Design review of a minibinder against a Parachlamydiaceae glyoxalase

A loop phenylalanine, nestled against the binder's first helix, was the most distinctive residue of the site on this glyoxalase from Parachlamydiaceae. Beside it ran strands rich in nonpolar side chains, bordered by charged loops. The binder, a 63-residue minibinder, met this surface with two helices. All structures and binding effects described here were computed, and none was measured.

Target sequence: MRTYHHLGIPTKEAKEGETYHANLKFSSTPFGANEFRIQWHRFDDDCEFNEIVKTIPHVAFKVDDLEAEIQDKIVVFGPYSPIKGFRAAMIITDDGFPIEFIETDLTDEKLIALEGKEALNINNINIK

Starting design: SLEEELAELQAELMRHLKRFQRMIKRFNESGGENEDKMMREIAKEARKIAKVVRKIEKAKAQL

Backbone model:
Amino acid sequence: MRTYHHLGIPTKEAKEGETYHANLKFSSTPFGANEFRIQWHRFDDDCEFNEIVKTIPHVAFKVDDLEAEIQDKIVVFGPYSPIKGFRAAMIITDDGFPIEFIETDLTDEKLIALEGKEALNINNINIK
Amino acid sequence: SLEEELAELQAELMRHLKRFQRMIKRFNESGGENEDKMMREIAKEARKIAKVVRKIEKAKAQL
Repeated sequence: MRTYHHLGIPTKEAKEGETYHANLKFSSTPFGANEFRIQWHRFDDDCEFNEIVKTIPHVAFKVDDLEAEIQDKIVVFGPYSPIKGFRAAMIITDDGFPIEFIETDLTDEKLIALEGKEALNINNINIK
Repeated sequence: SLEEELAELQAELMRHLKRFQRMIKRFNESGGENEDKMMREIAKEARKIAKVVRKIEKAKAQL
């Protein structure tokens, strides 16, 4: 079962309520801050994420088994685990649209409570 | 005027966001049928949203 989680949109405009992730050199806003579940991402010029992540919007879906979802897909970012209990990977479709899959036992309520309060752990990011 | 252009772009953005919400509702109600196709269509709408966002950003930069 897949469920919509959030819409990630790259922006060059500083957003109210953004958190700067200094170790990863980008800023993000919480998905719970608006009815559309938009997560704005603003990247420093020297952010080392790949160009797909930095320039193309992605839609994220929560899934039951991350490895099963990605095993026959083209993975462009991840799997990674920015906080304990939350894993994600971004695939790209054959016509170039990024989709992110999220596997987590954390509830939306818990994730919203953690937004802006925890630094993302770069050592948990597995870029393959 | 530039303010009129921004107002039109923001209205366009809202129309795409509402379309996106309807697509998500349909996806959630589908019971799993055609999920891969629906996810692709949702991702295409996300690209359209981001294009309007970039137009808004460019127009704001001209103010």

Each mutant was built on the best design so far, called the reference, and compared with it. The first mutation, A50G, removed a methyl group in helix 2 that rested on target P57. The predicted outcome was a gain in binding. The glycine only grazed P57, while binder V53 gained a contact with target I9, so losing the methyl may have let the helix settle closer. A50G was carried forward.

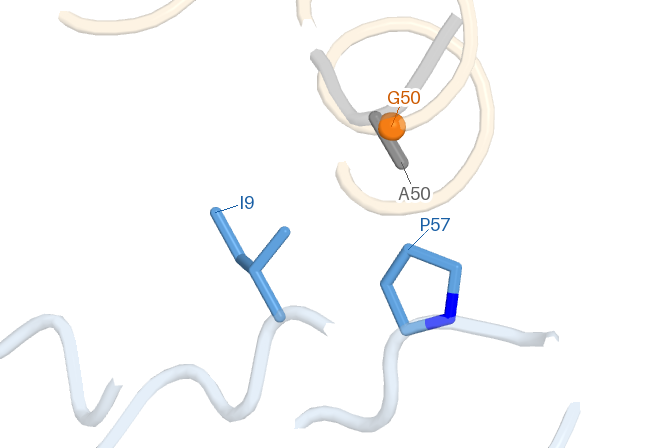
A50G near target I9 and P57, with the old side chain in gray, the new one in orange and target residues in blue. Here and below, any dashes link polar atoms that lie close in one sampled model; only those that persist from model to model count as bonds in the text.

K44N replaced a helix 2 lysine that formed a salt bridge with target D95 and lay against target F97. In the model, this mutant looked like a wash. Asparagine kept the F97 contact without the bridge, and binder R40 reached target T93. The charge pair was probably worth little, as is common where water competes for both partners.

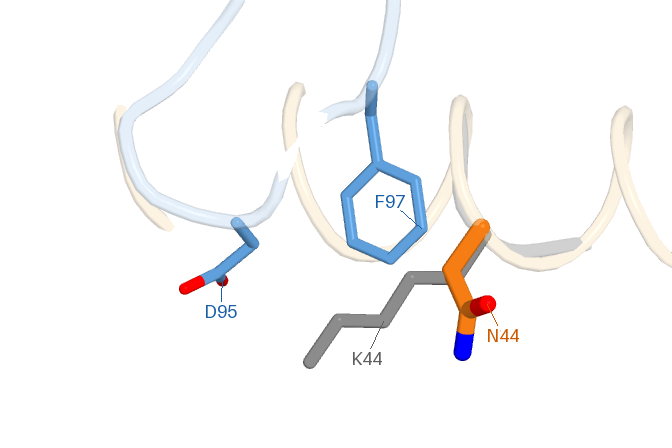
K44N with target D95 and F97.

R54Q neutralized a helix 2 arginine that sat near another positive charge, target K12. In the computed complex, the variant bound about as favorably as the reference. Glutamine just brushed target T55, and any repulsion it relieved was presumably weak.

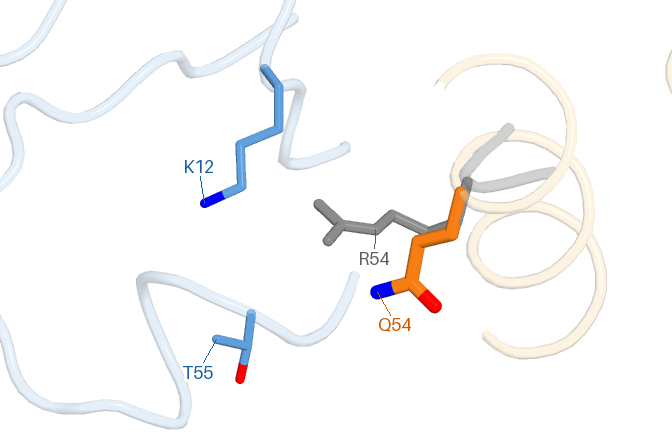
R54Q beside target K12 and T55.

R40K exchanged one basic residue for another in helix 2, where the arginine paired with target D95. The predicted outcome was no real change in binding. Lysine paired with target D94 instead and touched T93, which suggested that this acidic loop offered interchangeable partners.

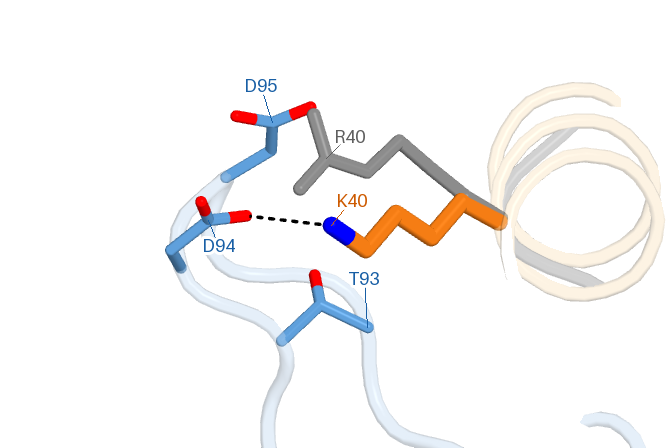
R40K with target T93, D94 and D95.

In helix 1, K18R replaced a lysine that formed a salt bridge with target E35. The modelled mutant looked no better or worse than the reference. Arginine found no lasting contact with the target, so the original bridge seemed dispensable.

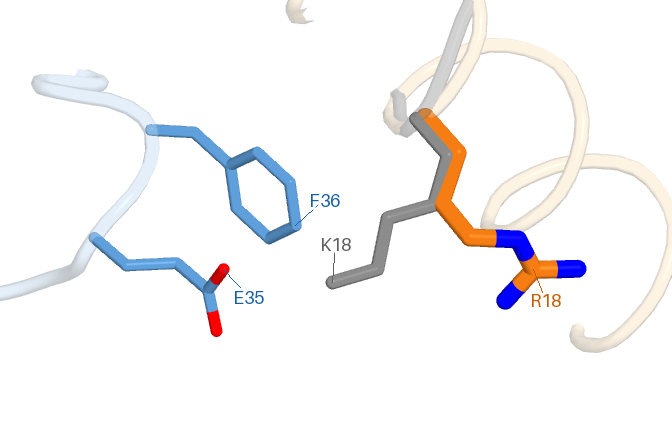
K18R near target E35 and F36.

R47L removed a helix 2 arginine that hydrogen-bonded to the backbone of target G96 and leaned on F97. The variant was predicted to bind about as well as the reference. Leucine kept the F97 contact, while binder R40 touched target T93 and binder K44 lost its bridge to target D95. Covering the aromatic ring may have been enough at this position.

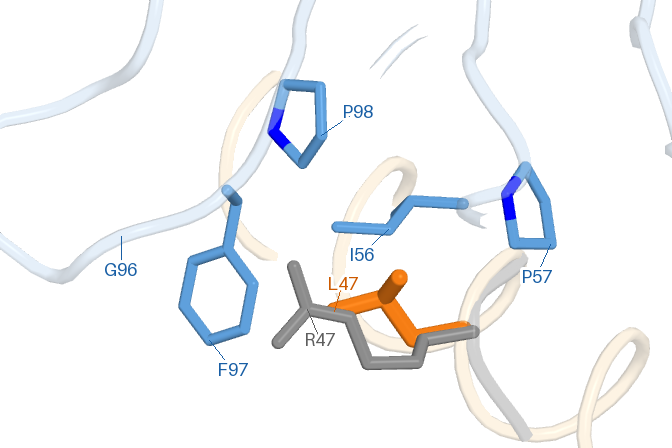
R47L among target I56, P57, G96, F97 and P98.

Q21K put a charge in helix 1, where glutamine hydrogen-bonded to target E35 and touched F36, the loop phenylalanine. The computed outcome was essentially unchanged binding. Lysine stayed against F36 and formed a salt bridge with target E35, but binder K18 lost its own bridge to that glutamate. One lysine apparently just took over from the other.

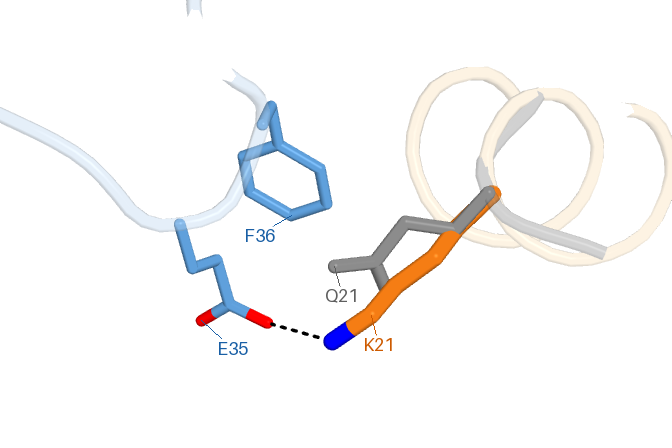
Q21K with target E35 and F36.

K44L put a nonpolar side chain in place of the binder lysine that met target D95 and F97. In the prediction, it looked like an even trade. Leucine kept only the F97 contact, and binder M39 reached target I99. A more hydrophobic neighbor seemed to offer this part of F97 little beyond what lysine's carbon chain supplied.

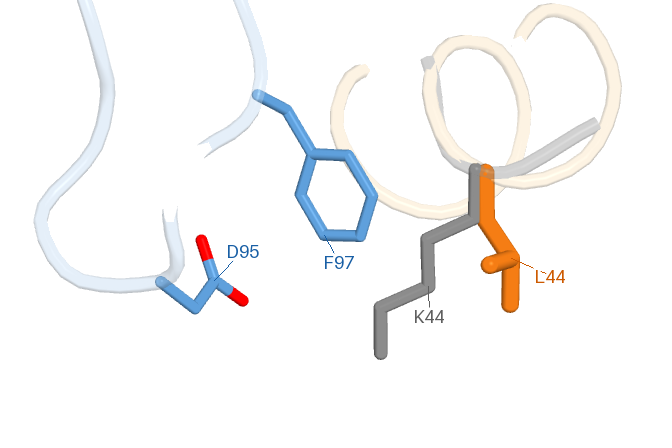
K44L beside target D95 and F97.

I42V shortened a helix 2 isoleucine seated on target strand residues V59 and F61. In the modelled complex, the variant bound about as favorably as the reference. Valine held on to V59 but lost F61, and binder K44 lost its salt bridge. A slightly smaller branched side chain appeared sufficient here.

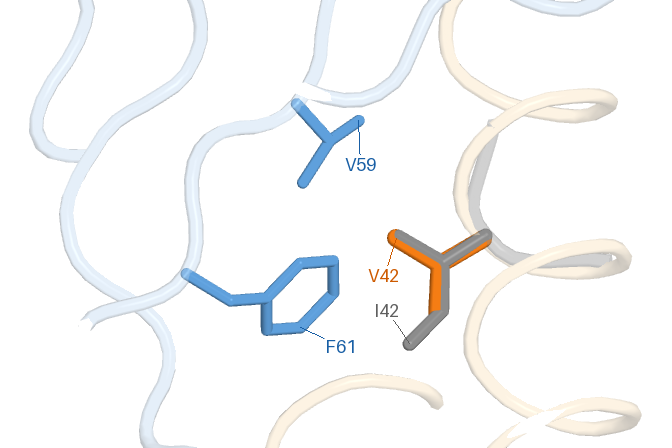
I42V against target V59 and F61.

L17W enlarged a helix 1 leucine that lay against target F36 and I38. The predicted outcome was a loss of binding. Tryptophan reached target L7, I9 and I38 but left F36. Binder M14 also lost F36, and binder K18 and Q21 lost their polar links to target E35, although binder F27 gained target T3. The bulky ring probably pushed the helix off the loop, at a cost the new strand contacts did not repay.

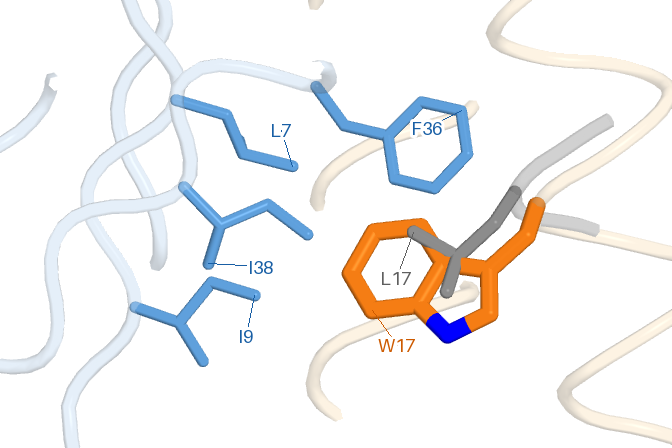
L17W among target L7, I9, F36 and I38.

K44F brought an aromatic ring to the binder position where lysine touched target D95 and F97. The computed mutant looked like a wash. Phenylalanine met F97 and gave up the salt bridge. With amide, aliphatic and aromatic replacements all behaving alike, this position seemed largely indifferent to chemistry.

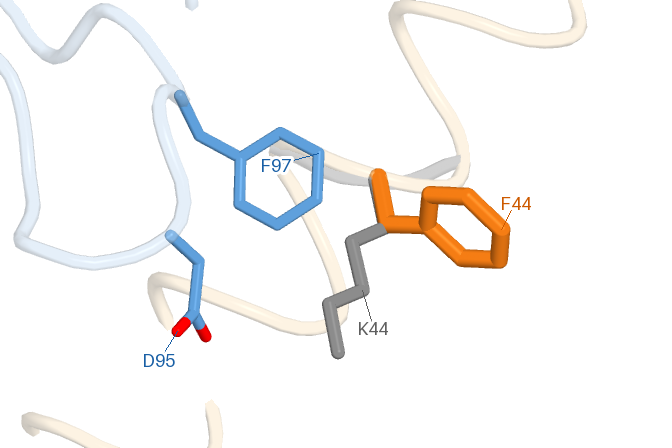
K44F with target D95 and F97.

A46Q lengthened a helix 2 alanine that made only glancing contact with target L7 and P57. The variant was predicted to bind far less favorably than the reference. Glutamine pressed against target L7, P57, H58 and V59 and hydrogen-bonded to the backbone of P57 and V59. Binder M39 gained target I99, and binder K44 lost its bridge. The added contacts likely reflected crowding, and burying an amide may have cost more in lost hydration than its hydrogen bonds returned.

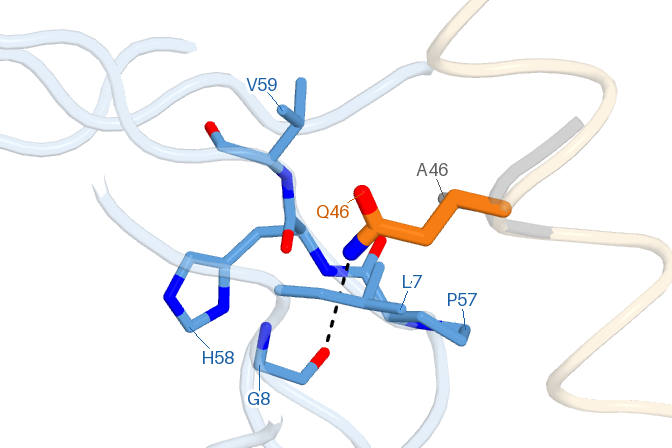
A46Q among target L7, G8, P57, H58 and V59.

F20R replaced a helix 1 phenylalanine that covered target Y4, L7 and V59. The computed outcome was a large loss of binding. Arginine still touched Y4 and L7, and it hydrogen-bonded to Y4 and the backbone of target F36, but it lost V59. Binder K18 and Q21 let go of target E35, and binder I42 of target F61. This mostly nonpolar patch was probably a poor place to bury a charge.

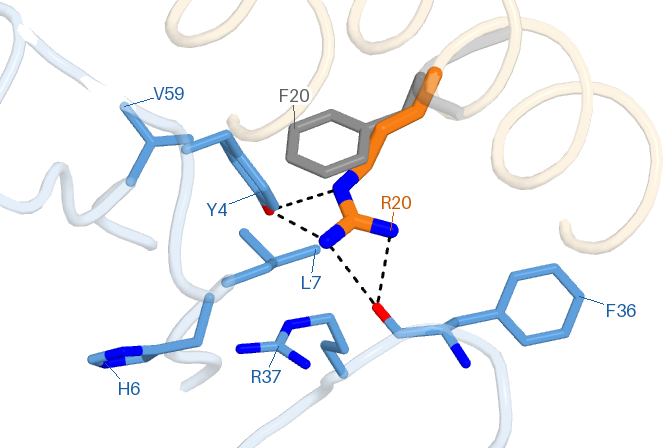
F20R with target Y4, H6, L7, F36, R37 and V59.

R54P put proline in place of the binder arginine near target K12. In the model, the mutant looked level with the reference. Proline made no persistent target contact. It usually strains a helix, and the contacts did not explain why it was tolerated, though both replacements suggested that R54 added little to the interface.

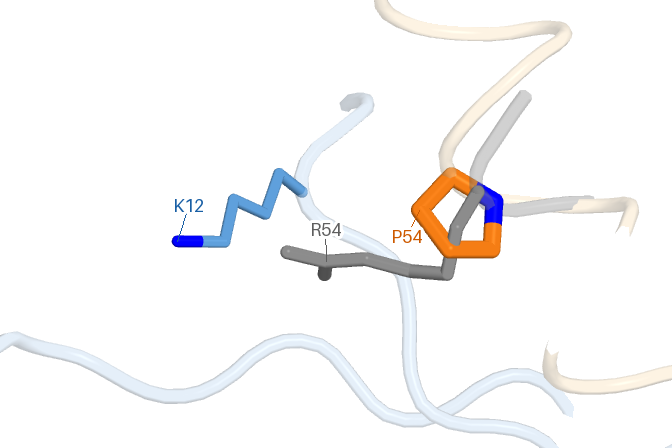
R54P near target K12.

I24M was made on a reference that still carried only A50G, and it replaced a helix 1 isoleucine resting on target Y4. In the computed complex, the variant bound more favorably than the reference. Methionine stayed on Y4, while binder N28 gained a contact with target T3 and a hydrogen bond to the Y4 backbone. Binder Q21 moved its hydrogen bond to the backbone of target E35, and binder K18 and D36 lost their salt bridges to target E35 and R2. The flexible, unbranched side chain may have let helix 1 fit the strand more closely. I24M joined A50G in the reference.

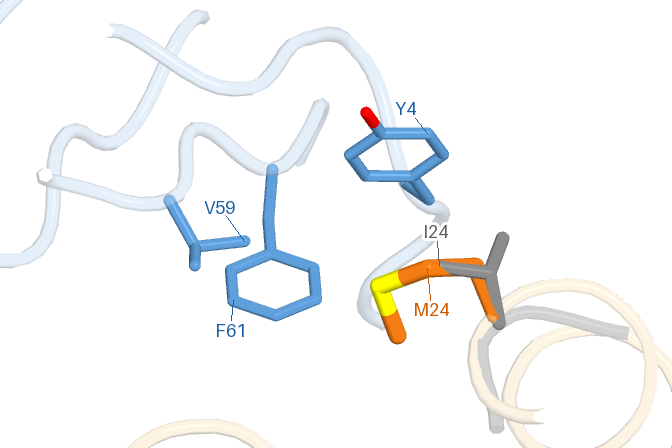
I24M with target Y4, V59 and F61.

A46Q was then made on the new reference, where the binder alanine sat against target F97. The predicted outcome was weaker binding. Glutamine touched target P57 and H58 and hydrogen-bonded to the backbone of P57 and P98, but binder F20 and I42 both lost target V59, and binder R47 lost target I56. In either background, there seemed to be too little room for glutamine.

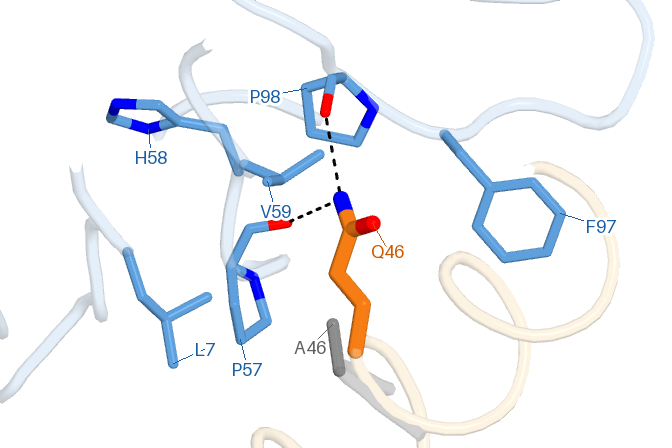
A46Q among target L7, P57, H58, V59, F97 and P98.

I42W placed a large ring where the binder isoleucine now touched only target V59. The modelled mutant looked like a big step backward. Tryptophan contacted target Y4, V59 and F61, and binder E57 gained a contact with target E13. The contacts alone did not explain the loss, but a space that accepted isoleucine or valine may have been overfilled.

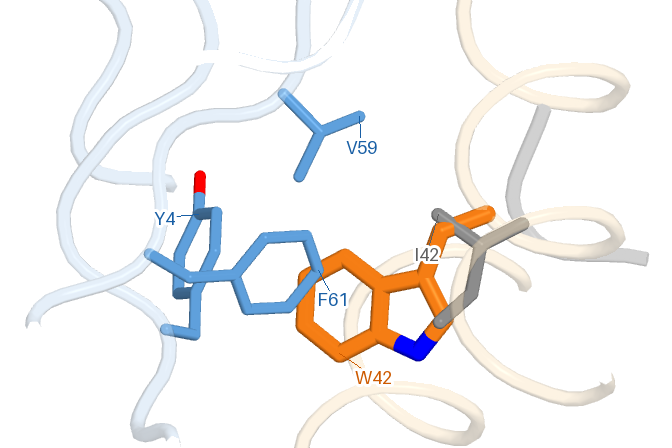
I42W against target Y4, V59 and F61.

A43K replaced a helix 2 alanine lying on target F97. The variant was expected to bind about as favorably as the reference. Lysine kept F97 and added a salt bridge to target D95, and binder M24 reached target F61. However, binder E35, M39 and I42 lost their close packing with target R2, I99 and V59, respectively, so gains and losses may have cancelled.

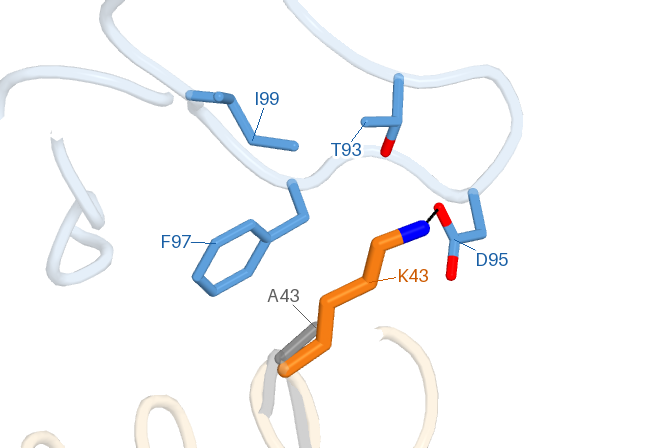
A43K with target T93, D95, F97 and I99.

The best design overall carried A50G and I24M. It was predicted to bind better than the starting design, and its interface was modelled with confidence.

Final design: SLEEELAELQAELMRHLKRFQRMMKRFNESGGENEDKMMREIAKEARKIGKVVRKIEKAKAQL

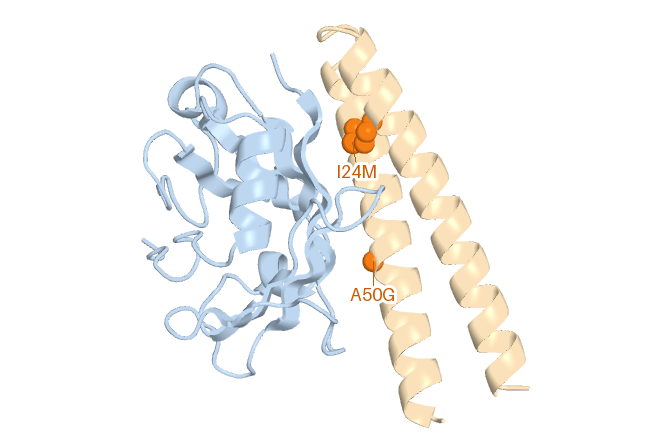
The whole final complex, with the target in pale blue, the binder in pale orange and the changes I24M and A50G as orange spheres.

Taken together, the predictions favored a close-fitting nonpolar face over the target's strands. In binder helix 1, that meant phenylalanine at 20 over target Y4, L7 and V59, methionine at 24 on Y4, and leucine rather than tryptophan at 17 beside target F36 and I38. Binder M14, K18 and Q21 also gathered around F36, and binder N28 bonded to the target backbone. In helix 2, the predictions favored a modest branched side chain at 42, alanine at 46 and glycine at 50. Binder F27, M39, V53 and E57 extended the interface, but their preferences went untested.

The predictions disfavored tryptophan at binder 17 or 42, glutamine at 46 and arginine at 20, which argued against extra bulk or buried polarity in the center, even where it added contacts. Binder positions 18, 21, 40, 43, 44, 47 and 54 tolerated the mutations tried, and adding, moving or removing a salt bridge there brought no predicted gain. What the models rewarded was a small change of shape that appeared to let nearby residues reach the target.